A minibinder against a bacterial lipocalin-like protein

The starting design was an 80-residue minibinder whose helices and connecting loops sat against the loops and neighbouring strands of its target, a lipocalin/cytosolic fatty-acid binding domain-containing protein from the Bacteroidota/Chlorobiota group. All structures and binding effects described here were inferred by computation, not observed in experiments.

Target sequence: MLLLFITTNVNAQELQPVYSVNLNLYAGTWYEIASFPKRFQKNCEYTTANYTITSKGYMLVENRCTKNKKLFYIKGKAFSKKNSGNAKLKVQFLWPFRTKYWIIDLAQDYSYAVVSHPNKKSLWILSRTSTINEEVYQEILSQLKEKGFDINKLKKTKQI

Starting binder sequence: MSEEDKELQKNMSVEELKEFIKEPLGIEDEEDMPDLEGYNPKKIIKGFVKKGIFPSEKSAYKYLKKNFGVDISFEDEEEQ

Here is the predicted structure of the unmutated complex.
């Protein structure tokens, strides 16, 4: 039992977050490159997320998008789960409702990030720039497919 | 409780209320939902508007009608 858990990485269907995240480097603005479509987010364009470190033990969250040429803001808080290396967060837009936010891929230079819910039904590909190198994007998709995501559900987000 | 609140509660099941709350907030786990017994759907809508999740209460009611079939008679914008 223990040796099998230690020695096998057959957990392609068990989602694993990255080992650790420096939240000071993760903070700031992220452009949404692609995501799984959500009914509520229909017709969102130029979607961004901004995270701001606070001294109160959470990050401020501001998600923005443009719908029908109008800018919409949603503000919330992100809390890091203890002993998760800051890779497992919970986001709260309306108290007391929180949702899981797992950072499952992160560039070493923090140029892109991939975020999901552990049930694999939500997925966001984020970049520091409004576009992402196509070869990098395809590598991200390949790794997501190996992790058991249905990458055919991804929809590219309009950023230009 | 206003008549609008009673009408909305009549036309929306607890399961529909859960789905209405989960979709805009991105909640995927039933375990992440608090007990909604006694929750006022109108207060939830007002909270969503205050937080910018919906631009107005009217837009939230439109969303409910379109996606859940919830139709609240006081939302009618009658001609004449």
């Amino acid at each position: 039992m223990l040796l099998l858990f230690i020695t096998t990485n057959v957990n392609a269907q068990e989602l694993q977050p990255v080992y650790s995240v420096n939240l000071n480097l993760y903070a700031g603005t992220w452009y949404e490159i692609a995501s799984f479509p959500k009914r509520f987010q229909k017709n969102c364009e130029y979607t961004t997320a901004n995270y701001t470190i606070t001294s109160k033990g959470y990050m401020l969250v501001e998600n923005r998008c443009t719908k029908n040429k109008k800018l919409f803001y949603i503000k919330g808080k992100a809390f890091s789960k203890k002993n998760s290396g800051n890779a497992k967060l919970k986001v709260q837009f309306l108290w007391p409702f929180r949702t899981k936010y797992w950072i499952i891929d992160l560039a070493q230079d923090y140029s892109y990030a991939v975020v999901s819910h552990p049930n694999k039904k939500s997925l966001w590909i984020l970049s520091r720039t409004s576009t992402i190198n196509e070869e990098v994007y395809q590598e991200i998709l390949s790794q997501l497919k190996e992790k058991g995501f249905d990458i055919n559900k991804l929809k590219k987000t309009k950023q230009i | 409780m206003s008549e609008e609140d009673k009408e909305l509660q009549k036309n929306m099941s607890v399961e529909e209320l859960k789905e209405f709350i989960k979709e805009p907030l991105g909640i995927e786990d039933e375990e992440d939902m608090p007990d909604l017994e006694g929750y006022n759907p109108k207060k939830i809508i007002k909270g969503f508007v205050k937080k910018g999740i919906f631009p107005s209460e009217k837009s939230a009611y439109k969303y409910l009608k379109k996606n859940f079939g919830v139709d609240i008679s006081f939302e009618d914008e009658e001609e004449q």

The binder gathered Ile21, Leu25, Ile27, Met33, Pro34, Leu36, Tyr39 and Ile44 around the target's Phe97, and set Pro24, Ile53, Phe54 and Tyr63 against the target's Phe40. Its Glu23, Glu28 and Asp29 formed salt bridges with the target's Arg39, Lys38 and Lys100, respectively. Each variant was made by mutating the best binder so far, called the baseline, and was compared with it.

The first variant had glutamine in place of Lys51, a third-helix residue that only grazed the target's Tyr73, Ile74, Lys75, Phe93 and Leu94. The modelled interface improved, and the mutation was kept. Gln51 hydrogen-bonded to the backbone of the target's Lys75 and Phe93, and its own backbone paired with that of Lys75. A neutral amide probably suited these exposed peptide groups, especially beside a positively charged lysine.

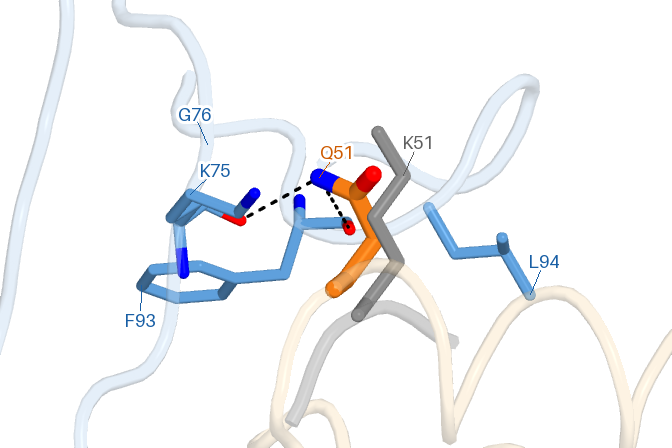
Glutamine (orange) in place of binder Lys51 (gray), with target Lys75, Gly76, Phe93 and Leu94 in blue. Only one of the repeated predictions is pictured each time, with dashes for its possible hydrogen bonds; the discussion ignores those that don't recur across predictions.

Next came glutamate in place of Pro24 and leucine in place of Phe48, which had rested on the target's Phe40 and Leu94, respectively. Computed binding fell sharply, and the baseline stood. No reliable bound arrangement emerged, but adding a charge at one nonpolar contact while shrinking another may have loosened both.

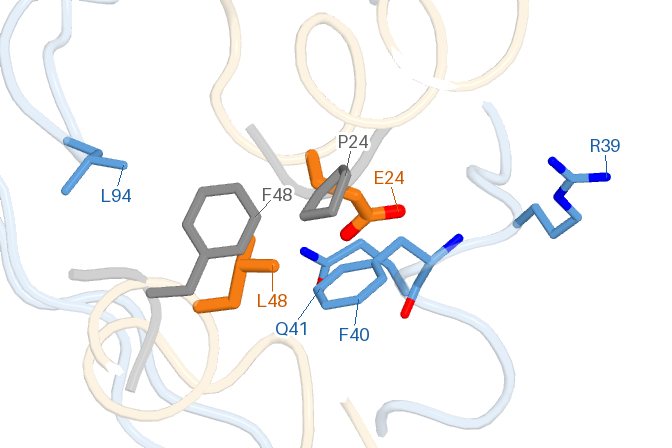
Glutamate and leucine in place of binder Pro24 and Phe48, overlaid on the earlier pose near target Arg39, Phe40 and Leu94.

Threonine in place of Ile27, which touched the target's Phe97, was combined with valine in place of Gly52, which brushed the target's Tyr73 and Ile74. This variant was predicted to bind far more weakly and was dropped. Its placement was uncertain. Threonine may have offered too little nonpolar surface, or valine may have strained a loop shaped around glycine.

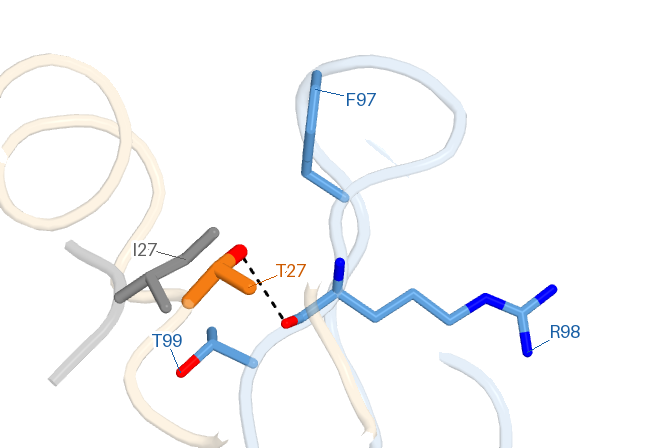
Threonine in place of binder Ile27, with target Phe97, Arg98 and Thr99.

Another variant carried lysine in place of Glu23, the salt-bridge partner of the target's Arg39, and phenylalanine in place of Ile44, now only lightly touching the target's Leu94. The modelled interface deteriorated badly, and neither mutation was retained. Without a dependable structure, repulsion from Arg39 and crowding by the new ring both remained plausible causes.

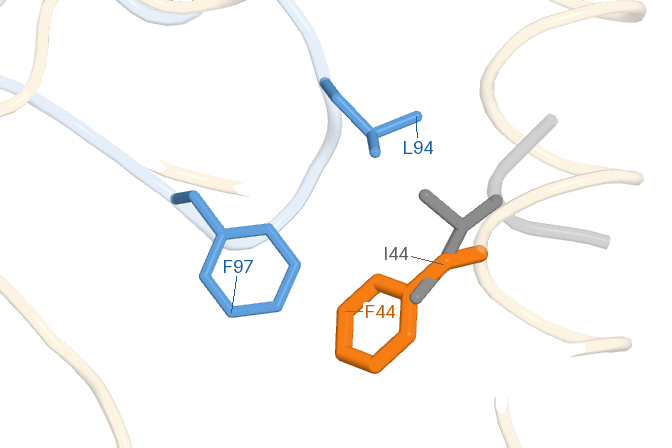
Phenylalanine in place of binder Ile44, with target Leu94 and Phe97.

Lysine in place of Leu25 was tested alone, at a second-helix position lying against the target's Leu94 and Phe97. Computed binding went down steeply, so leucine stayed. The binder could not be positioned with confidence, probably because burying a charge against these hydrophobic side chains was too costly.

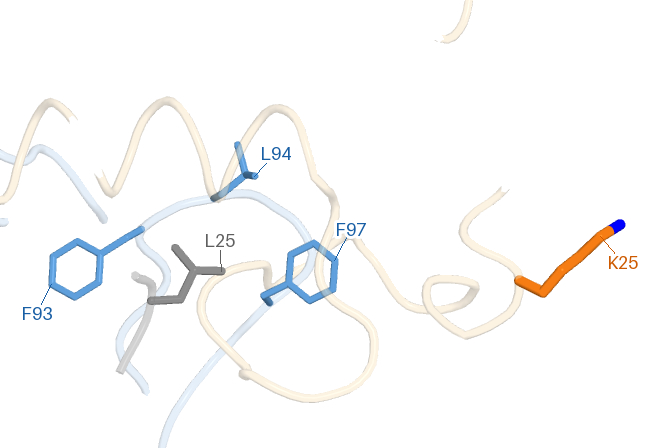
Lysine in place of binder Leu25, overlaid on the earlier pose near target Phe93, Leu94 and Phe97.

Valine in place of Ile21 came with phenylalanine in place of Tyr39. Both old residues touched the target's Phe97, and the tyrosine also met its Pro96. The variant was predicted to bind more tightly and became the baseline. Val21 still reached Phe97 and Phe39 rested on Pro96, while the binder's Leu25 lost contact with the target's Leu94. Both mutations trimmed a side chain while leaving it nonpolar, but the contacts did not explain the gain.

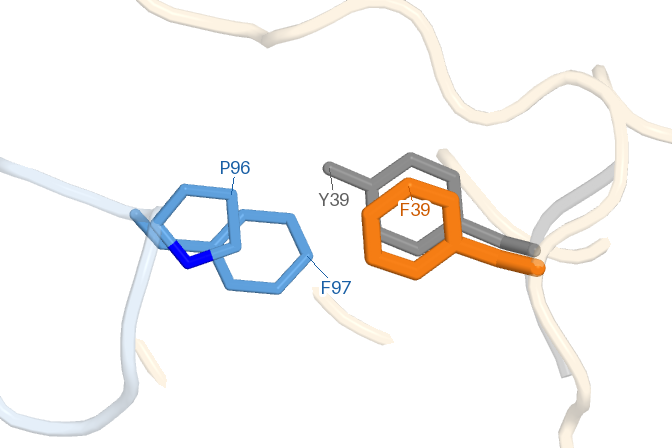
Phenylalanine in place of binder Tyr39, with target Pro96 and Phe97.

The next variant had leucine in place of Pro24, beside the target's Phe40, and glutamate in place of Asp32, a loop residue against the target's Lys100. Computed binding was essentially unchanged, and the baseline was retained. Leu24 kept the Phe40 contact, and Glu32 hydrogen-bonded to the target's Thr99, His117 and Lys100 backbone. Losses nearby, including the salt bridge from the binder's Asp29, may have cancelled these gains.

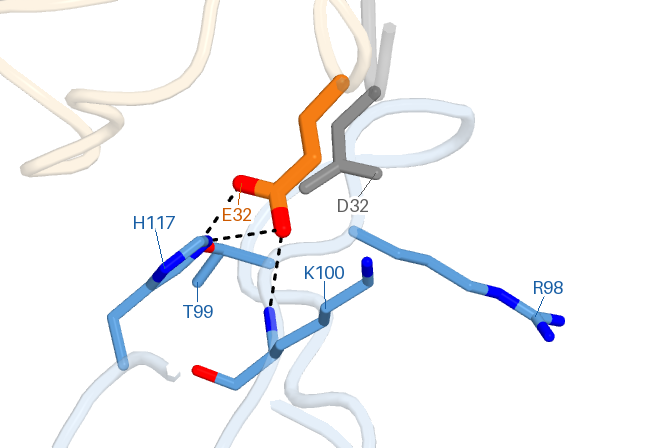
Glutamate in place of binder Asp32, with target Thr99, Lys100 and His117.

Lysine in place of Glu28 was paired with tryptophan in place of Tyr63. The glutamate had bridged to the target's Lys38 and touched its Asn119, Lys121 and Ser122, while the tyrosine lay on its Phe40. The pair was expected to hurt binding greatly and was discarded. Trp63 still met Phe40, but Lys28 kept only a backbone hydrogen bond to Asn119. Reversing a charge among target lysines seemed the likelier cause, though it was not tested alone.

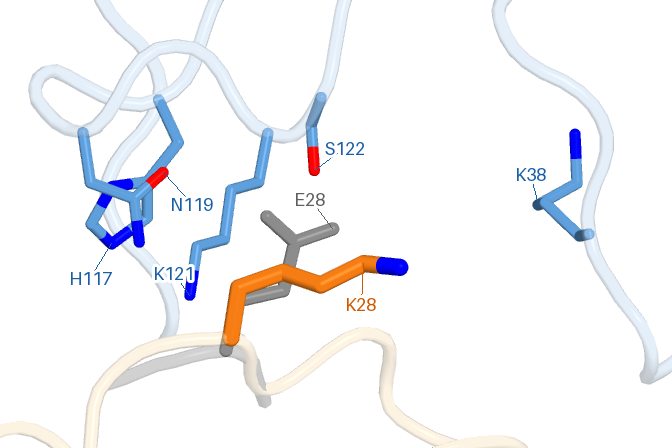
Lysine in place of binder Glu28, with target Lys38, Asn119, Lys121 and Ser122.

Methionine in place of Glu28 and tyrosine in place of Asp32 altered the loop residues facing the target's Lys38 and Lys100. The modelled interface became much worse, and both acids stayed. No trustworthy complex was obtained, possibly because the loop had lost too much negative charge to complement this basic surface.

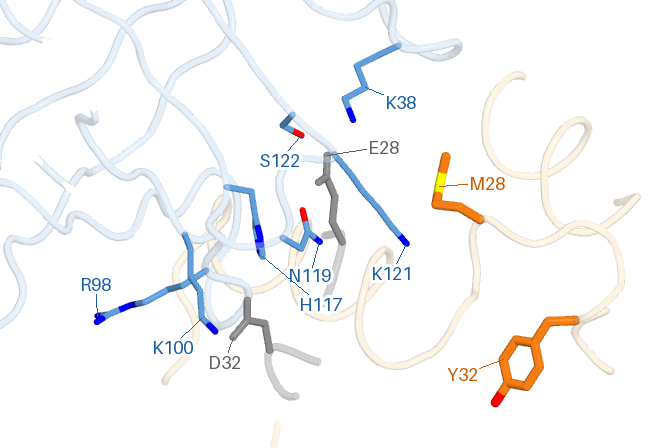
Methionine and tyrosine in place of binder Glu28 and Asp32, overlaid on the earlier pose near target Lys38, Lys100 and His117.

Threonine in place of Glu23, which paired with the target's Arg39, was tried with aspartate in place of Gly52, near the target's Tyr73 and Ile74. Computed binding dropped far below the baseline, which was kept. Thr23 touched Arg39 without a salt bridge, Asp52 only skimmed Tyr73, and the binder's Gln51 lost its backbone pairing with the target's Lys75. The missing charge pair, a disturbed loop or both could have been responsible.

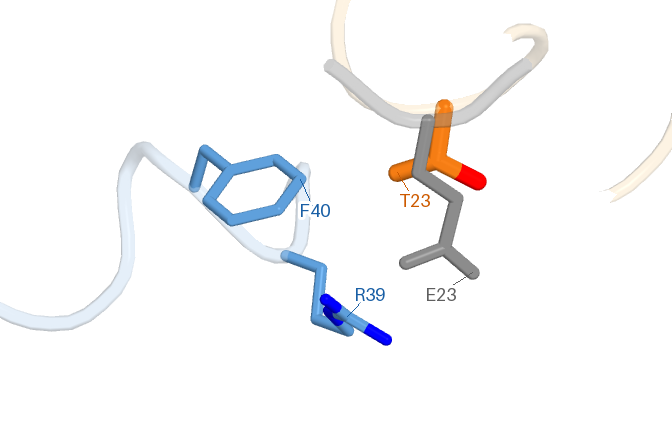
Threonine in place of binder Glu23, with target Arg39 and Phe40.

In the third helix, leucine in place of Gly47, which scarcely reached the target's Leu94, accompanied lysine in place of Gln51, which bonded to the target's Lys75 and Phe93. Predicted binding was much weaker, and the variant was set aside. Leu47 settled on Leu94 and Lys51 still made hydrogen bonds, but the backbone pairing with Lys75 disappeared. This agreed with the earlier preference for glutamine, although the added bulk of leucine may also have mattered.

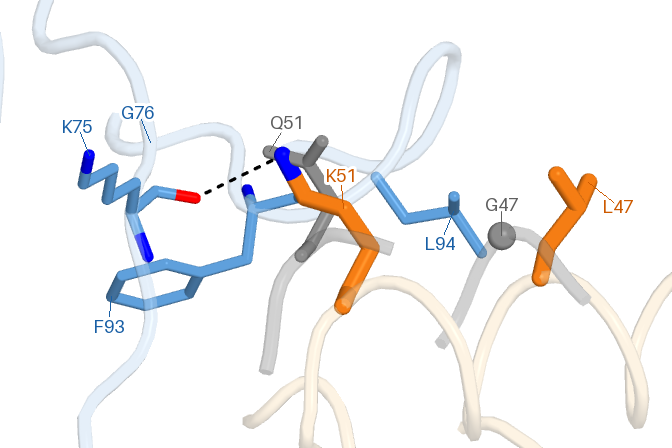
Leucine and lysine in place of binder Gly47 and Gln51, with target Lys75, Phe93 and Leu94.

Serine in place of Asp29 and lysine in place of Leu36 followed. The aspartate had engaged the target's Lys100 and His117, and the leucine its Phe97. The modelled interface deteriorated markedly, leaving the baseline as it was. Ser29 made no salt bridge, Lys36 found no lasting partner, and the binder's Val21 and Phe39 lost their contacts. Gains elsewhere apparently could not offset the lost charge pair and thinner hydrophobic cluster.

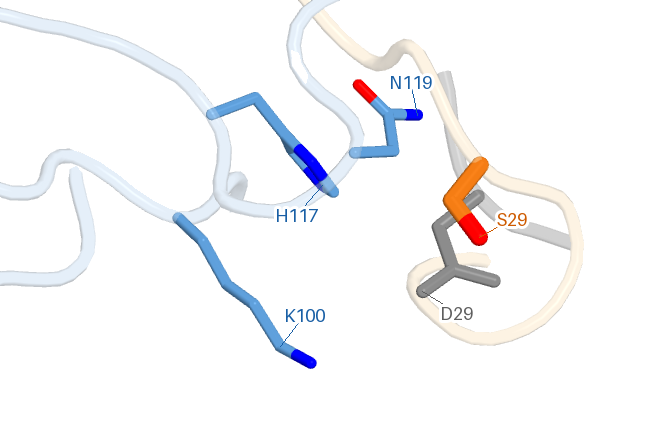
Serine in place of binder Asp29, with target Lys100, His117 and Asn119.

Glutamate in place of Asp32, beside the target's Lys100, was then combined with leucine in place of Pro55, a loop residue on the target's Phe72. Computed binding went up, and both mutations entered the baseline. Glu32 lay against the target's Thr99 and His117, hydrogen-bonding to His117 and the Lys100 backbone, while Leu55 reached the target's Lys70 as well as Phe72. Longer reach may have helped at either site, but neither mutation was tested alone.

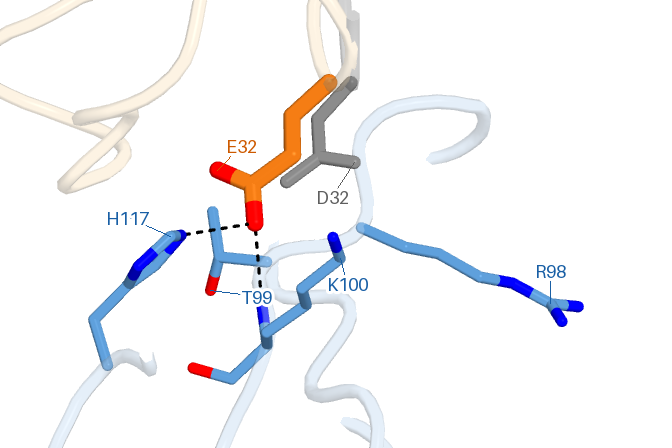
Glutamate in place of binder Asp32, with target Arg98, Thr99, Lys100 and His117.

Leucine was placed at two positions, in place of Glu23, the partner of the target's Arg39, and of Met33, which touched the target's Phe97. Together the mutations were expected to hurt severely and were not adopted. The bound geometry was unresolved. Leucine could not have kept the salt bridge, and its branched shape may have fitted Phe97 less well than flexible methionine.

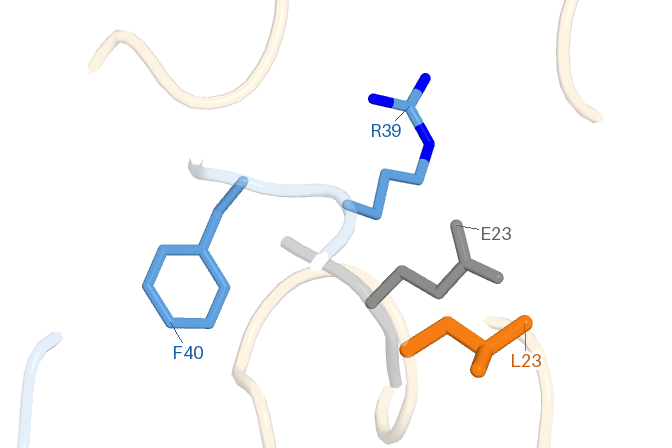
Leucine in place of binder Glu23, with target Arg39 and Phe40.

Isoleucine in place of Leu25, on the target's Phe97, came with lysine in place of Glu28, which engaged the target's Lys38 and Asn119. The variant was predicted to bind much more weakly, and the baseline held. No convincing placement was found. Charge repulsion was again a plausible reason, though altered branching at position 25 could have contributed.

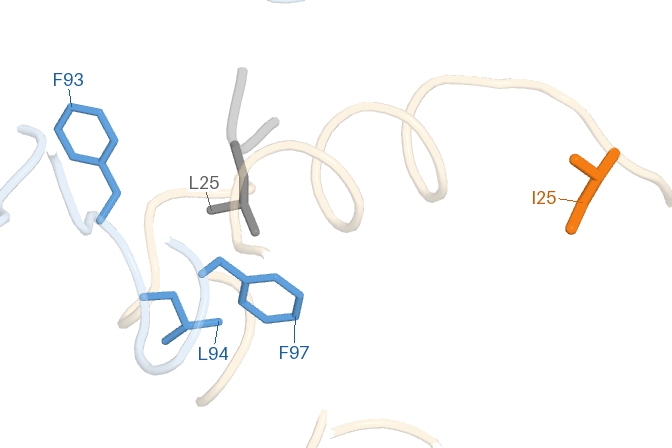
Isoleucine in place of binder Leu25, overlaid on the earlier pose near target Phe93, Leu94 and Phe97.

Glutamate in place of Phe39 and tryptophan in place of Tyr63 changed the rings resting on the target's Pro96 and Phe40, respectively. Computed binding fell heavily, and the variant was rejected. The model was too uncertain to assign contacts. An acid probably suited the proline surface poorly, and tryptophan, present in an earlier large decline too, may have been too bulky.

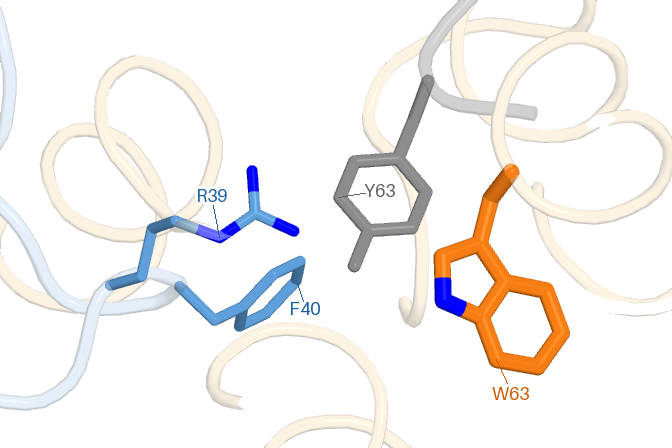
Tryptophan in place of binder Tyr63, overlaid on the earlier pose near target Arg39 and Phe40.

The best design overall carried Val21, Glu32, Phe39, Gln51 and Leu55. Its interface was modelled with confidence, and it was predicted to bind far more tightly than the starting design.

Final binder sequence: MSEEDKELQKNMSVEELKEFVKEPLGIEDEEEMPDLEGFNPKKIIKGFVKQGIFLSEKSAYKYLKKNFGVDISFEDEEEQ

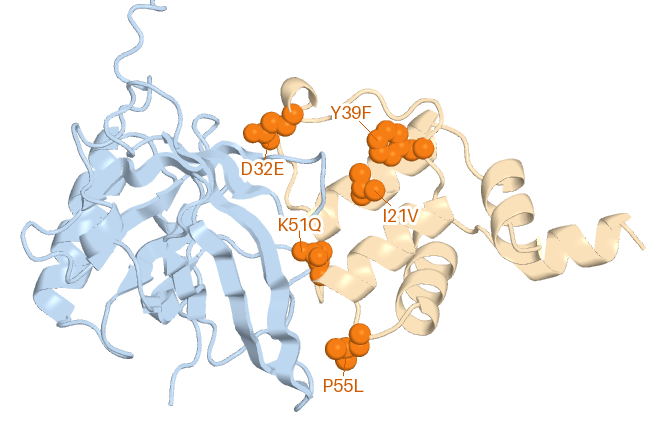
The whole final complex, with the target pale blue, the binder pale orange and side chains that differ from the start as orange spheres.

The predictions favored a nonpolar cradle for the target's Pro96 and Phe97, built from the binder's Val21, Leu25, Ile27, Met33, Pro34, Leu36 and Phe39. A second patch, the binder's Pro24, Ile53, Phe54 and Tyr63, covered the target's Phe40, while binder Phe48 and Leu55 met target Leu94 and Phe72. Around these patches, the favored binder offered acids at positions 23 and 28 to the target's Arg39 and Lys38, glutamate at 32 to its His117, and glutamine at 51 to the backbone of its Lys75 and Phe93.

The clearest thing to avoid was charge within the cradle, shown directly by lysine at position 25. Removing the acids at 23, 28 or 29, or replacing the binder's Gly47 or Gly52, also accompanied large predicted losses, although always alongside a second mutation.